# Fitting a minibinder to a DUF2188 domain

The starting design was an 86-residue minibinder that lay against a DUF2188 domain-containing protein from Mesorhizobium. Every structure here, like every gain, loss or tie, was estimated by computation rather than measured.

Target sequence: MGHVRYFISKTGDQWLVRFDGKDYPYSAYTEAVRAAVKAASSVSATGYGAEVLVQGVDGKWRTEWPID

Starting binder: MSKEVKKLIKKIKKEIKKLEAAEDPFVQARHIKKAFKLTDDLLAVLKREGPSEENYKGAIFAVHALLYLYMAKNEVDRKIEALANQ

Folding the sequences together gives this model.
């Protein structure tokens, strides 16, 4: 099974969660992270791998979930 | 996809269509709540049946549903809050 990744980045005034080639816009960082982490944790509980990544202002991607 | 997974996907899509057709935010909130419950049922079935190539698309659908419903819930909650502040 493939490892499923969720990519969170800011575009204009919106925070986007990219999943499976589709963008889901949220108006706040906390809304985007909550949605992505809930989706990732829920699908991980069913036995599929998941990882949430957030792009920093420096352009680098950092793991937001799961946390060590 | 298993029959149970397909059945739940169909039900979730139906609730989302009703959500999208509604204009009253309290009606929208009701359909969002129903769609979240059905998506939880789908996740429970996927967990019970385990990961498989057959059900992989069902898991992908569950993620799309969750991301969409959180987006929709945030929008509907803002509409309801705006009405409460009038």
């Amino acid at each position: 099974m493939g490892h499923v990744r969720y990519f969170i980045s800011k575009t204009g005034d919106q925070w986007l969660v990219r999943f499976d080639g589709k963008d889901y816009p949220y108006s706040a960082y906390t809304e985007a992270v909550r949605a992505a982490v809930k989706a990732a944790s829920s699908v991980s509980a069913t036995g599929y791998g998941a990882e949430v990544l957030v792009q920093g202002v420096d352009g680098k991607w950092r793991t937001e979930w799961p946390i060590d | 996809m298993s029959k149970e997974v397909k059945k739940l996907i169909k039900k979730i899509k139906k609730e989302i269509k009703k959500l999208e057709a509604a204009e009253d935010p309290f009606v929208q909130a009701r359909h969002i709540k129903k769609a979240f419950k059905l998506t939880d049922d789908l996740l429970a079935v996927l967990k019970r049946e385990g990961p498989s190539e057959e059900n992989y698309k069902g898991a992908i659908f569950a993620v799309h549903a969750l991301l969409y419903l959180y987006m929709a819930k945030n929008e509907v909650d803002r509409k309801i809050e705006a009405l409460a502040n009038q």

The binder's third helix made most of the contact. At its middle, Val63, His64 and Leu67 met an aromatic patch formed by the target's Tyr6, Phe19 and Tyr24. Farther along, Asn74 and Arg78 reached target Glu31. The binder's second helix and the following loop covered target Thr46 and Tyr48. Each round applied one or more swaps to the incumbent, the best binder so far.

## The middle of the third helix

Round 1 combined Gly50Leu, Ala59Ile, His64Tyr and Leu67Trp. Gly50 had grazed target Thr46 and Tyr48, Ala59 had rested on Tyr48, His64 had hydrogen-bonded to target Asp20 and Tyr24, and Leu67 had nestled between the target's strands and helix. Predicted affinity fell sharply. The variant could not be placed reliably. Larger rings may have crowded the center, but no single swap could be blamed.

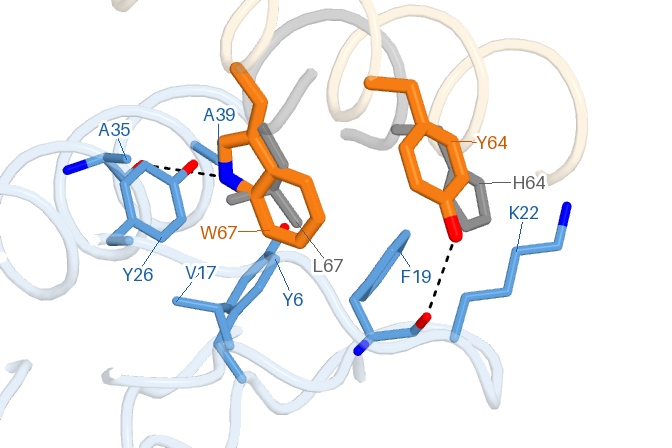
Leu67Trp and His64Tyr near target Tyr6, Phe19 and Tyr26, with old side chains gray, new ones orange and target residues blue. In every panel, a dashed line is a polar contact in that particular model; the discussion ignores those that don't recur across predictions.

Round 2 tried Ala65Val, at a position with no lasting target contact. The swap was predicted to be harmless but no real help, so the incumbent stayed. Valine made no steady contact either, which probably explained the tie.

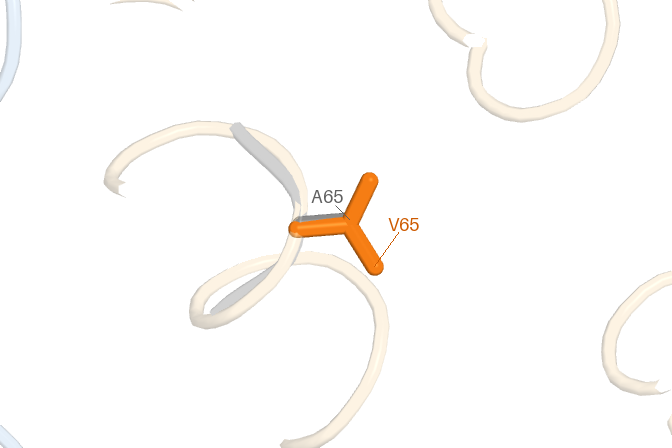
Ala65Val, with no target residue near enough to draw.

In round 3, Ile60Val shortened a side chain that leaned on target Phe19. Predicted affinity was essentially unchanged, and the swap was not kept. Valine still reached Phe19, suggesting that isoleucine's extra carbon added little.

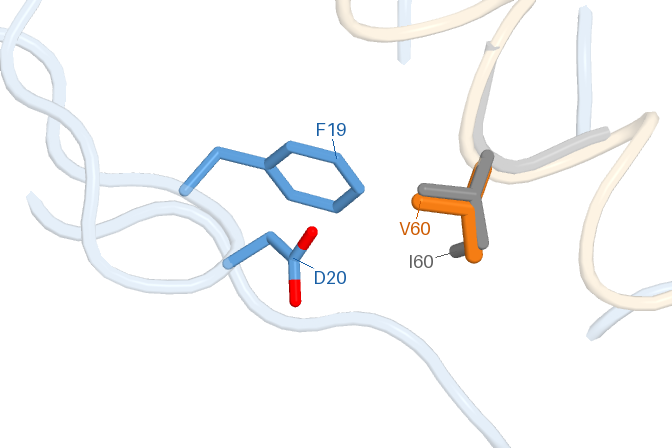
Ile60Val beside target Phe19 and Asp20.

## The ends of the interface and its hydrogen bonds

Round 4 brought Lys47His, Asn74His and Arg78Glu. Lys47 had touched target Thr46, and Asn74 had hydrogen-bonded to target Glu31. Arg78 had formed a salt bridge with that glutamate and a hydrogen bond with target Ser27. The variant underperformed in silico. His47 bonded to the backbone of target Ala45 and His74 to Ser27, but Glu78 found no steady partner. Losing both links to Glu31, while placing a like charge nearby, was a plausible cause.

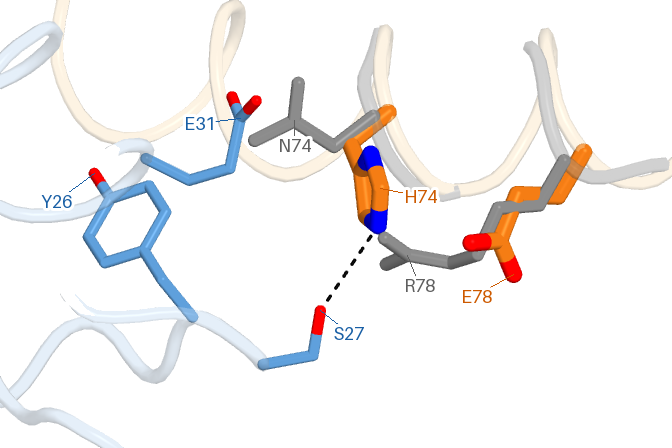
Asn74His and Arg78Glu near target Tyr26, Ser27 and Glu31.

Round 5 made Pro51Ala, Tyr56Phe and Asn74Pro. Pro51 had lain against target Met1, Gly47 and Tyr48, Tyr56 against Tyr48, and Asn74 against target Glu31. The result was expected to be a much weaker binder, and no trustworthy arrangement emerged. Proline lacks the amide hydrogen that a helix uses for bonding, making Pro74 a suspect, though it was never tested alone.

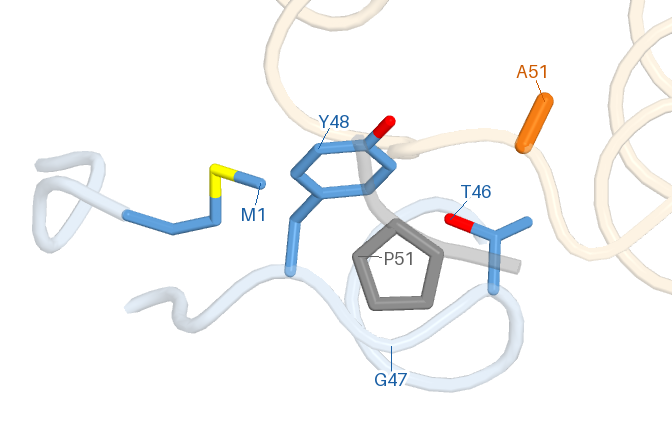
Pro51Ala, overlaid on the earlier design's pose, near target Met1, Gly47 and Tyr48.

Round 6 joined Asn55Ile, His64Ser and Arg78Gln. Asn55 had only brushed target Tyr48, whereas His64 had engaged target Phe19, Asp20 and Tyr24, and Arg78 target Ser27 and Glu31. This design was far inferior by the score. All three new side chains merely skimmed the target. Elsewhere, binder Ile60 gained target Asp20 and binder Leu43 lost target Thr46. The missing hydrogen bonds and salt bridge likely mattered most.

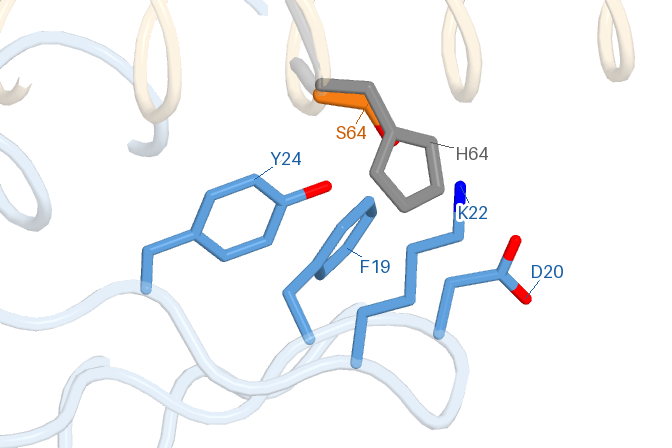
His64Ser among target Phe19, Asp20, Lys22 and Tyr24.

## Packing against the target's helix and strands

Round 7 applied Leu43Phe, Gly58Ala, Ile60Val and Met71Ala, still to the starting design. Leu43 had touched target Ser42 and Thr46, Ile60 target Phe19, and Met71 target Pro25 and Tyr26; Gly58 had no regular partner. Predicted affinity rose, and all four swaps entered the incumbent. Phe43 added target Val43, Val60 kept Phe19, Ala71 kept only Tyr26, and neighboring contacts shifted both ways. The broader ring may have covered the target's helix better, while Ala58, still without a partner, may have steadied the binder's own helix.

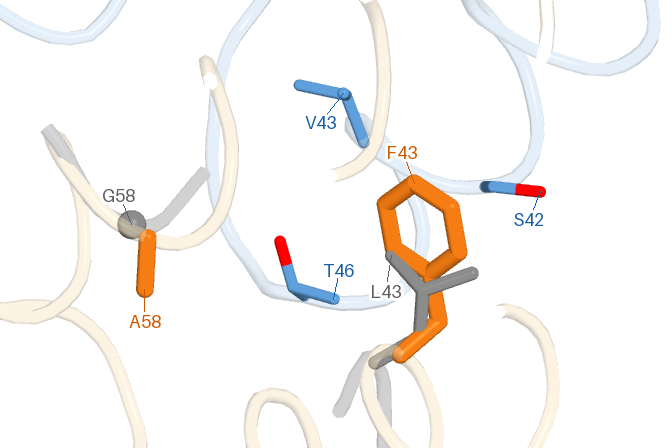
Leu43Phe and Gly58Ala with target Ser42, Val43 and Thr46.

Round 8 tested Phe43Thr, Val60Trp, His64Met and Leu67Tyr. Phe43 had covered the target's helix, and the other three had surrounded target Phe19. The set was predicted to be very harmful, leaving no dependable model of the complex. Methionine could not replace histidine's hydrogen bonds, and the two large rings may not have fitted.

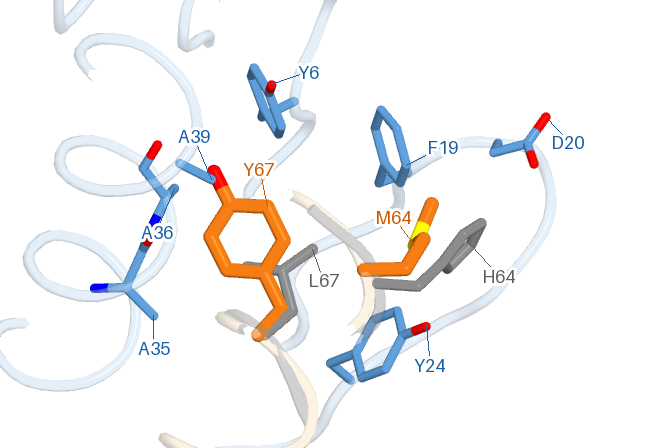
Leu67Tyr and His64Met, overlaid on the earlier design's pose, near target Tyr6, Phe19, Asp20 and Tyr24.

Round 9 introduced Glu53Phe, Val60Thr and Ala71Tyr. Glu53 had scarcely reached target Met1, Val60 had sat on target Phe19, and Ala71 on target Tyr26. The variant outperformed the incumbent in silico and replaced it. Phe53 settled against Met1, Thr60 retained Phe19, and Tyr71 met target Pro25. Aromatic packing at the edges might have supplied the gain, though the swaps were not separated.

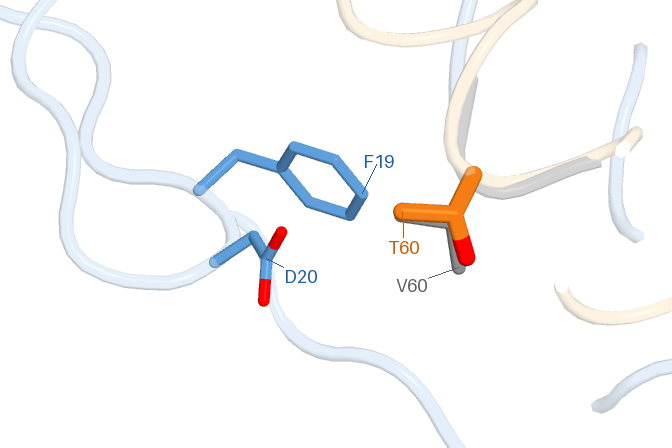
Val60Thr beside target Phe19 and Asp20.

Round 10 comprised Phe43Thr, Thr60Ile, Leu66Trp and Tyr71Leu. Phe43 had spanned target Ser42, Val43 and Thr46; Thr60 had touched target Phe19, Leu66 target Lys38 and Ala39, and Tyr71 target Pro25. Predicted affinity fell. Thr43 held only Ser42, while the other three positions kept their partners and Leu71 added target Tyr26. Reduced coverage of the target's helix was the most visible explanation.

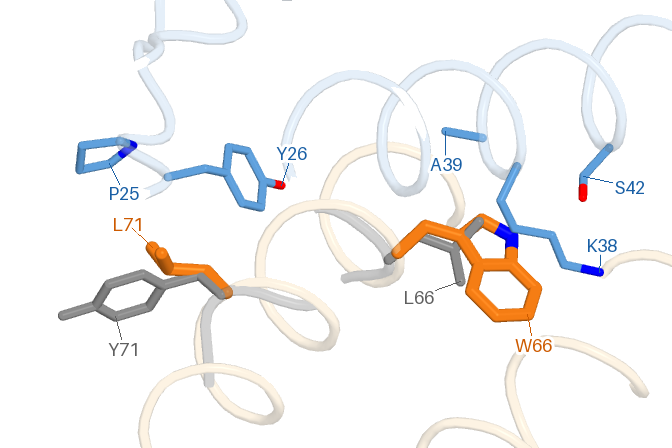
Leu66Trp and Tyr71Leu near target Pro25, Tyr26, Lys38 and Ala39.

## The central groove and its flanks

Round 11 made one swap, Leu67Ala, where leucine had contacted target Val17, Phe19, Tyr24 and Ala35. The variant was expected to be a far weaker binder. Alanine preserved a backbone hydrogen bond with target Tyr26 but packed only against Tyr24. The loss could be assigned to this one side chain, probably because trimming it left a hydrophobic pocket empty.

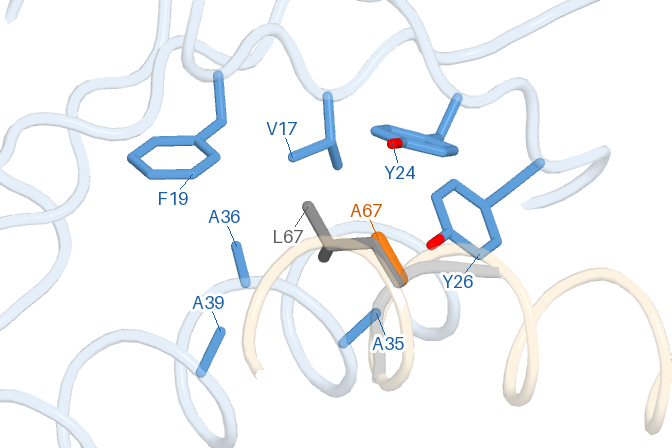
Leu67Ala among target Val17, Phe19, Tyr24 and Ala35.

Round 12 grouped Pro51Asn, Asn74Tyr and Arg78Tyr. Pro51 had rested on target Tyr48, and the other two had bonded to target Glu31. The design was inferior by the score. Asn51 kept Tyr48, and Tyr74 lay against target Tyr26 and Glu31, bonding to the latter's backbone, but Tyr78 made no lasting contact. As in round 4, the new contacts apparently did not repay the lost salt bridge.

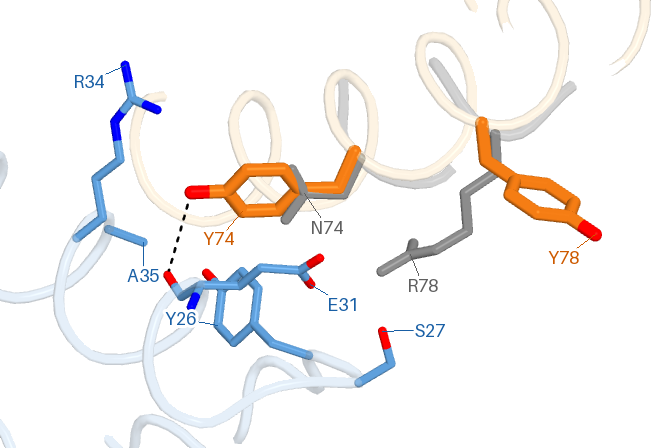
Asn74Tyr and Arg78Tyr near target Tyr26, Ser27 and Glu31.

Round 13 tried Val63Tyr, His64Trp, Tyr70Met and Tyr71Leu. Val63 and His64 had faced the aromatic patch, Tyr70 had lain along target Arg34, Ala35 and Lys38, and Tyr71 on target Pro25. Predicted affinity fell steeply, and the binder's placement became uncertain. Excess bulk in the center was again a reasonable guess.

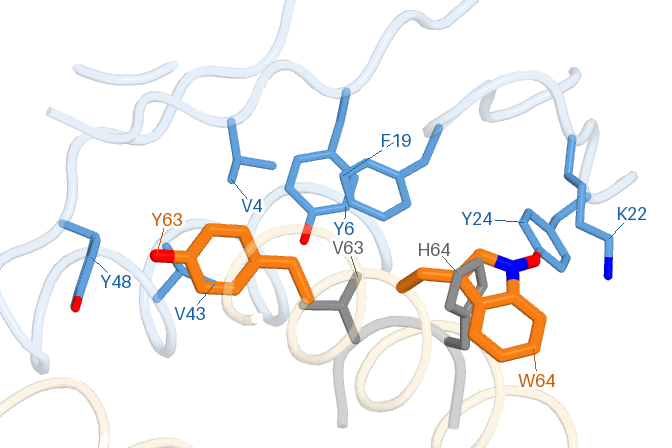
Val63Tyr and His64Trp near target Tyr6, Phe19, Tyr24 and Val43.

Round 14 made one swap, Val63Ser, where valine had contacted target Tyr6, Phe19 and Ala39. It was predicted to be helpful and was carried forward. Serine stayed against both rings and hydrogen-bonded to Tyr6. Binder Tyr56 also gained target Gly2 and Val4, and binder Ala59 gained target Tyr48. Tyrosine offers a polar hydroxyl even within a greasy patch, and a small partner for it may have let the helix seat better.

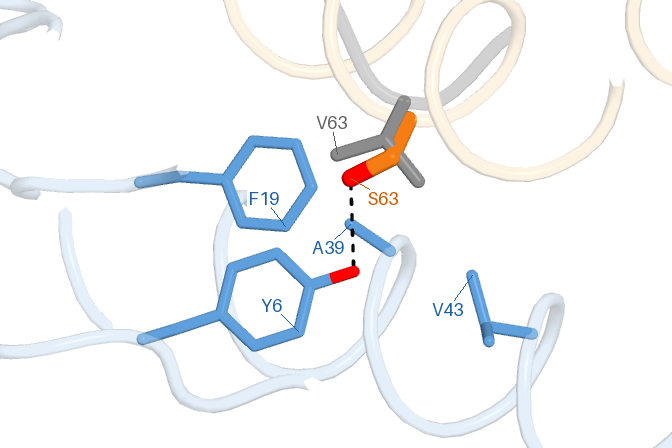
Val63Ser among target Tyr6, Phe19, Ala39 and Val43.

Round 15 combined Phe43Tyr, Ser52Trp and Leu67Lys. Phe43 had lain on the target's helix, Ser52 had shared a backbone hydrogen bond with target Tyr48, and Leu67 had filled the pocket. The variant underperformed badly in silico, with no convincing bound arrangement. The cost of burying lysine's charge was a likely contributor.

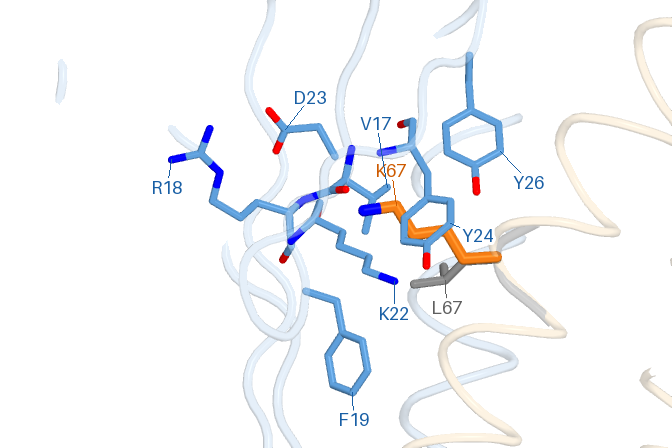
Leu67Lys, overlaid on the earlier design's pose, near target Val17, Phe19, Tyr24 and Tyr26.

Round 16 brought Phe43Leu, Tyr56Lys, Thr60Ile and Ser63Ile. Phe43 had touched target Ser42, Val43 and Thr46; Tyr56 target Gly2, Val4 and Tyr48; Thr60 target Phe19 and Asp20; and Ser63 target Tyr6 and Phe19. Together the swaps were predicted to be harmful. Leu43 kept only Thr46, Lys56 traded Gly2 and Val4 for target Met1, and Ile60 lost Asp20. Ile63 reached Val43 but could not hydrogen-bond to Tyr6. These losses probably added up.

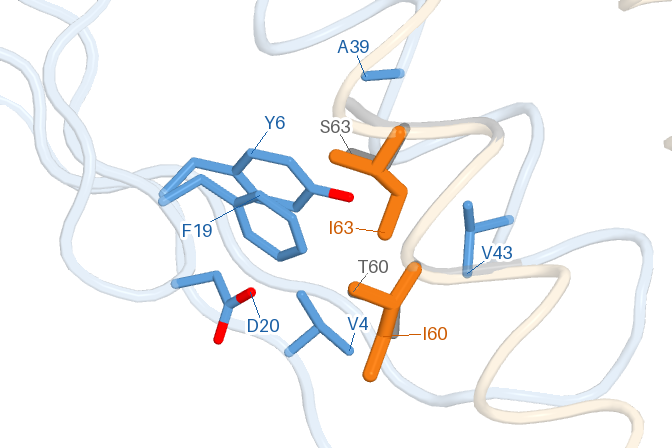
Ser63Ile and Thr60Ile near target Tyr6, Phe19, Asp20 and Val43.

## The whole interface

The best design came from round 14 and was far superior to the start by the score, with a confidently modelled interface. Its net swaps were Leu43Phe, Glu53Phe, Gly58Ala, Ile60Thr, Val63Ser and Met71Tyr.

Final binder: MSKEVKKLIKKIKKEIKKLEAAEDPFVQARHIKKAFKLTDDLFAVLKREGPSFENYKAATFASHALLYLYYAKNEVDRKIEALANQ

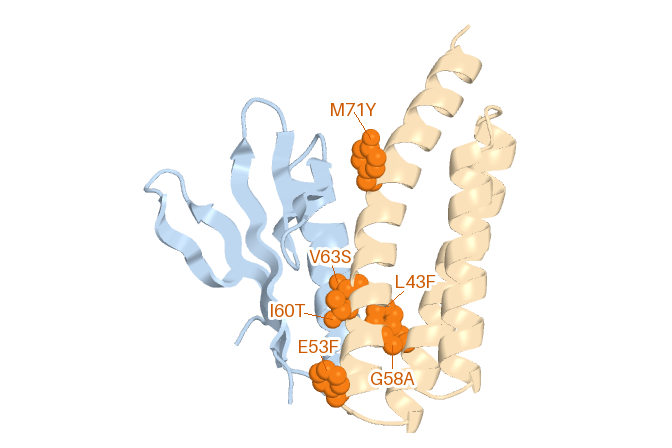
The final complex, with the target pale blue, the binder pale orange and side chains that differ from the start as orange spheres.

At the center, the predictions favored a medium hydrophobic side chain at binder position 67 and a small hydrogen-bonding one at 63, facing target Tyr6. Single swaps supported both Leu67 and Ser63. Evidence from combined swaps, and so less certain, favored His64 for target Asp20 and Tyr24, Phe43 across the target's helix, Tyr56 beside target Tyr48, and Asn74 with a positive Arg78 at target Glu31. Position 60 accepted isoleucine, valine or threonine, and aromatic rings were accommodated at 53 and 71.

The predictions argued against shrinking Leu67 and, more tentatively, against a charge in its pocket, large rings at 63, 64 or 67, proline within the third helix, and giving up the salt bridge to target Glu31.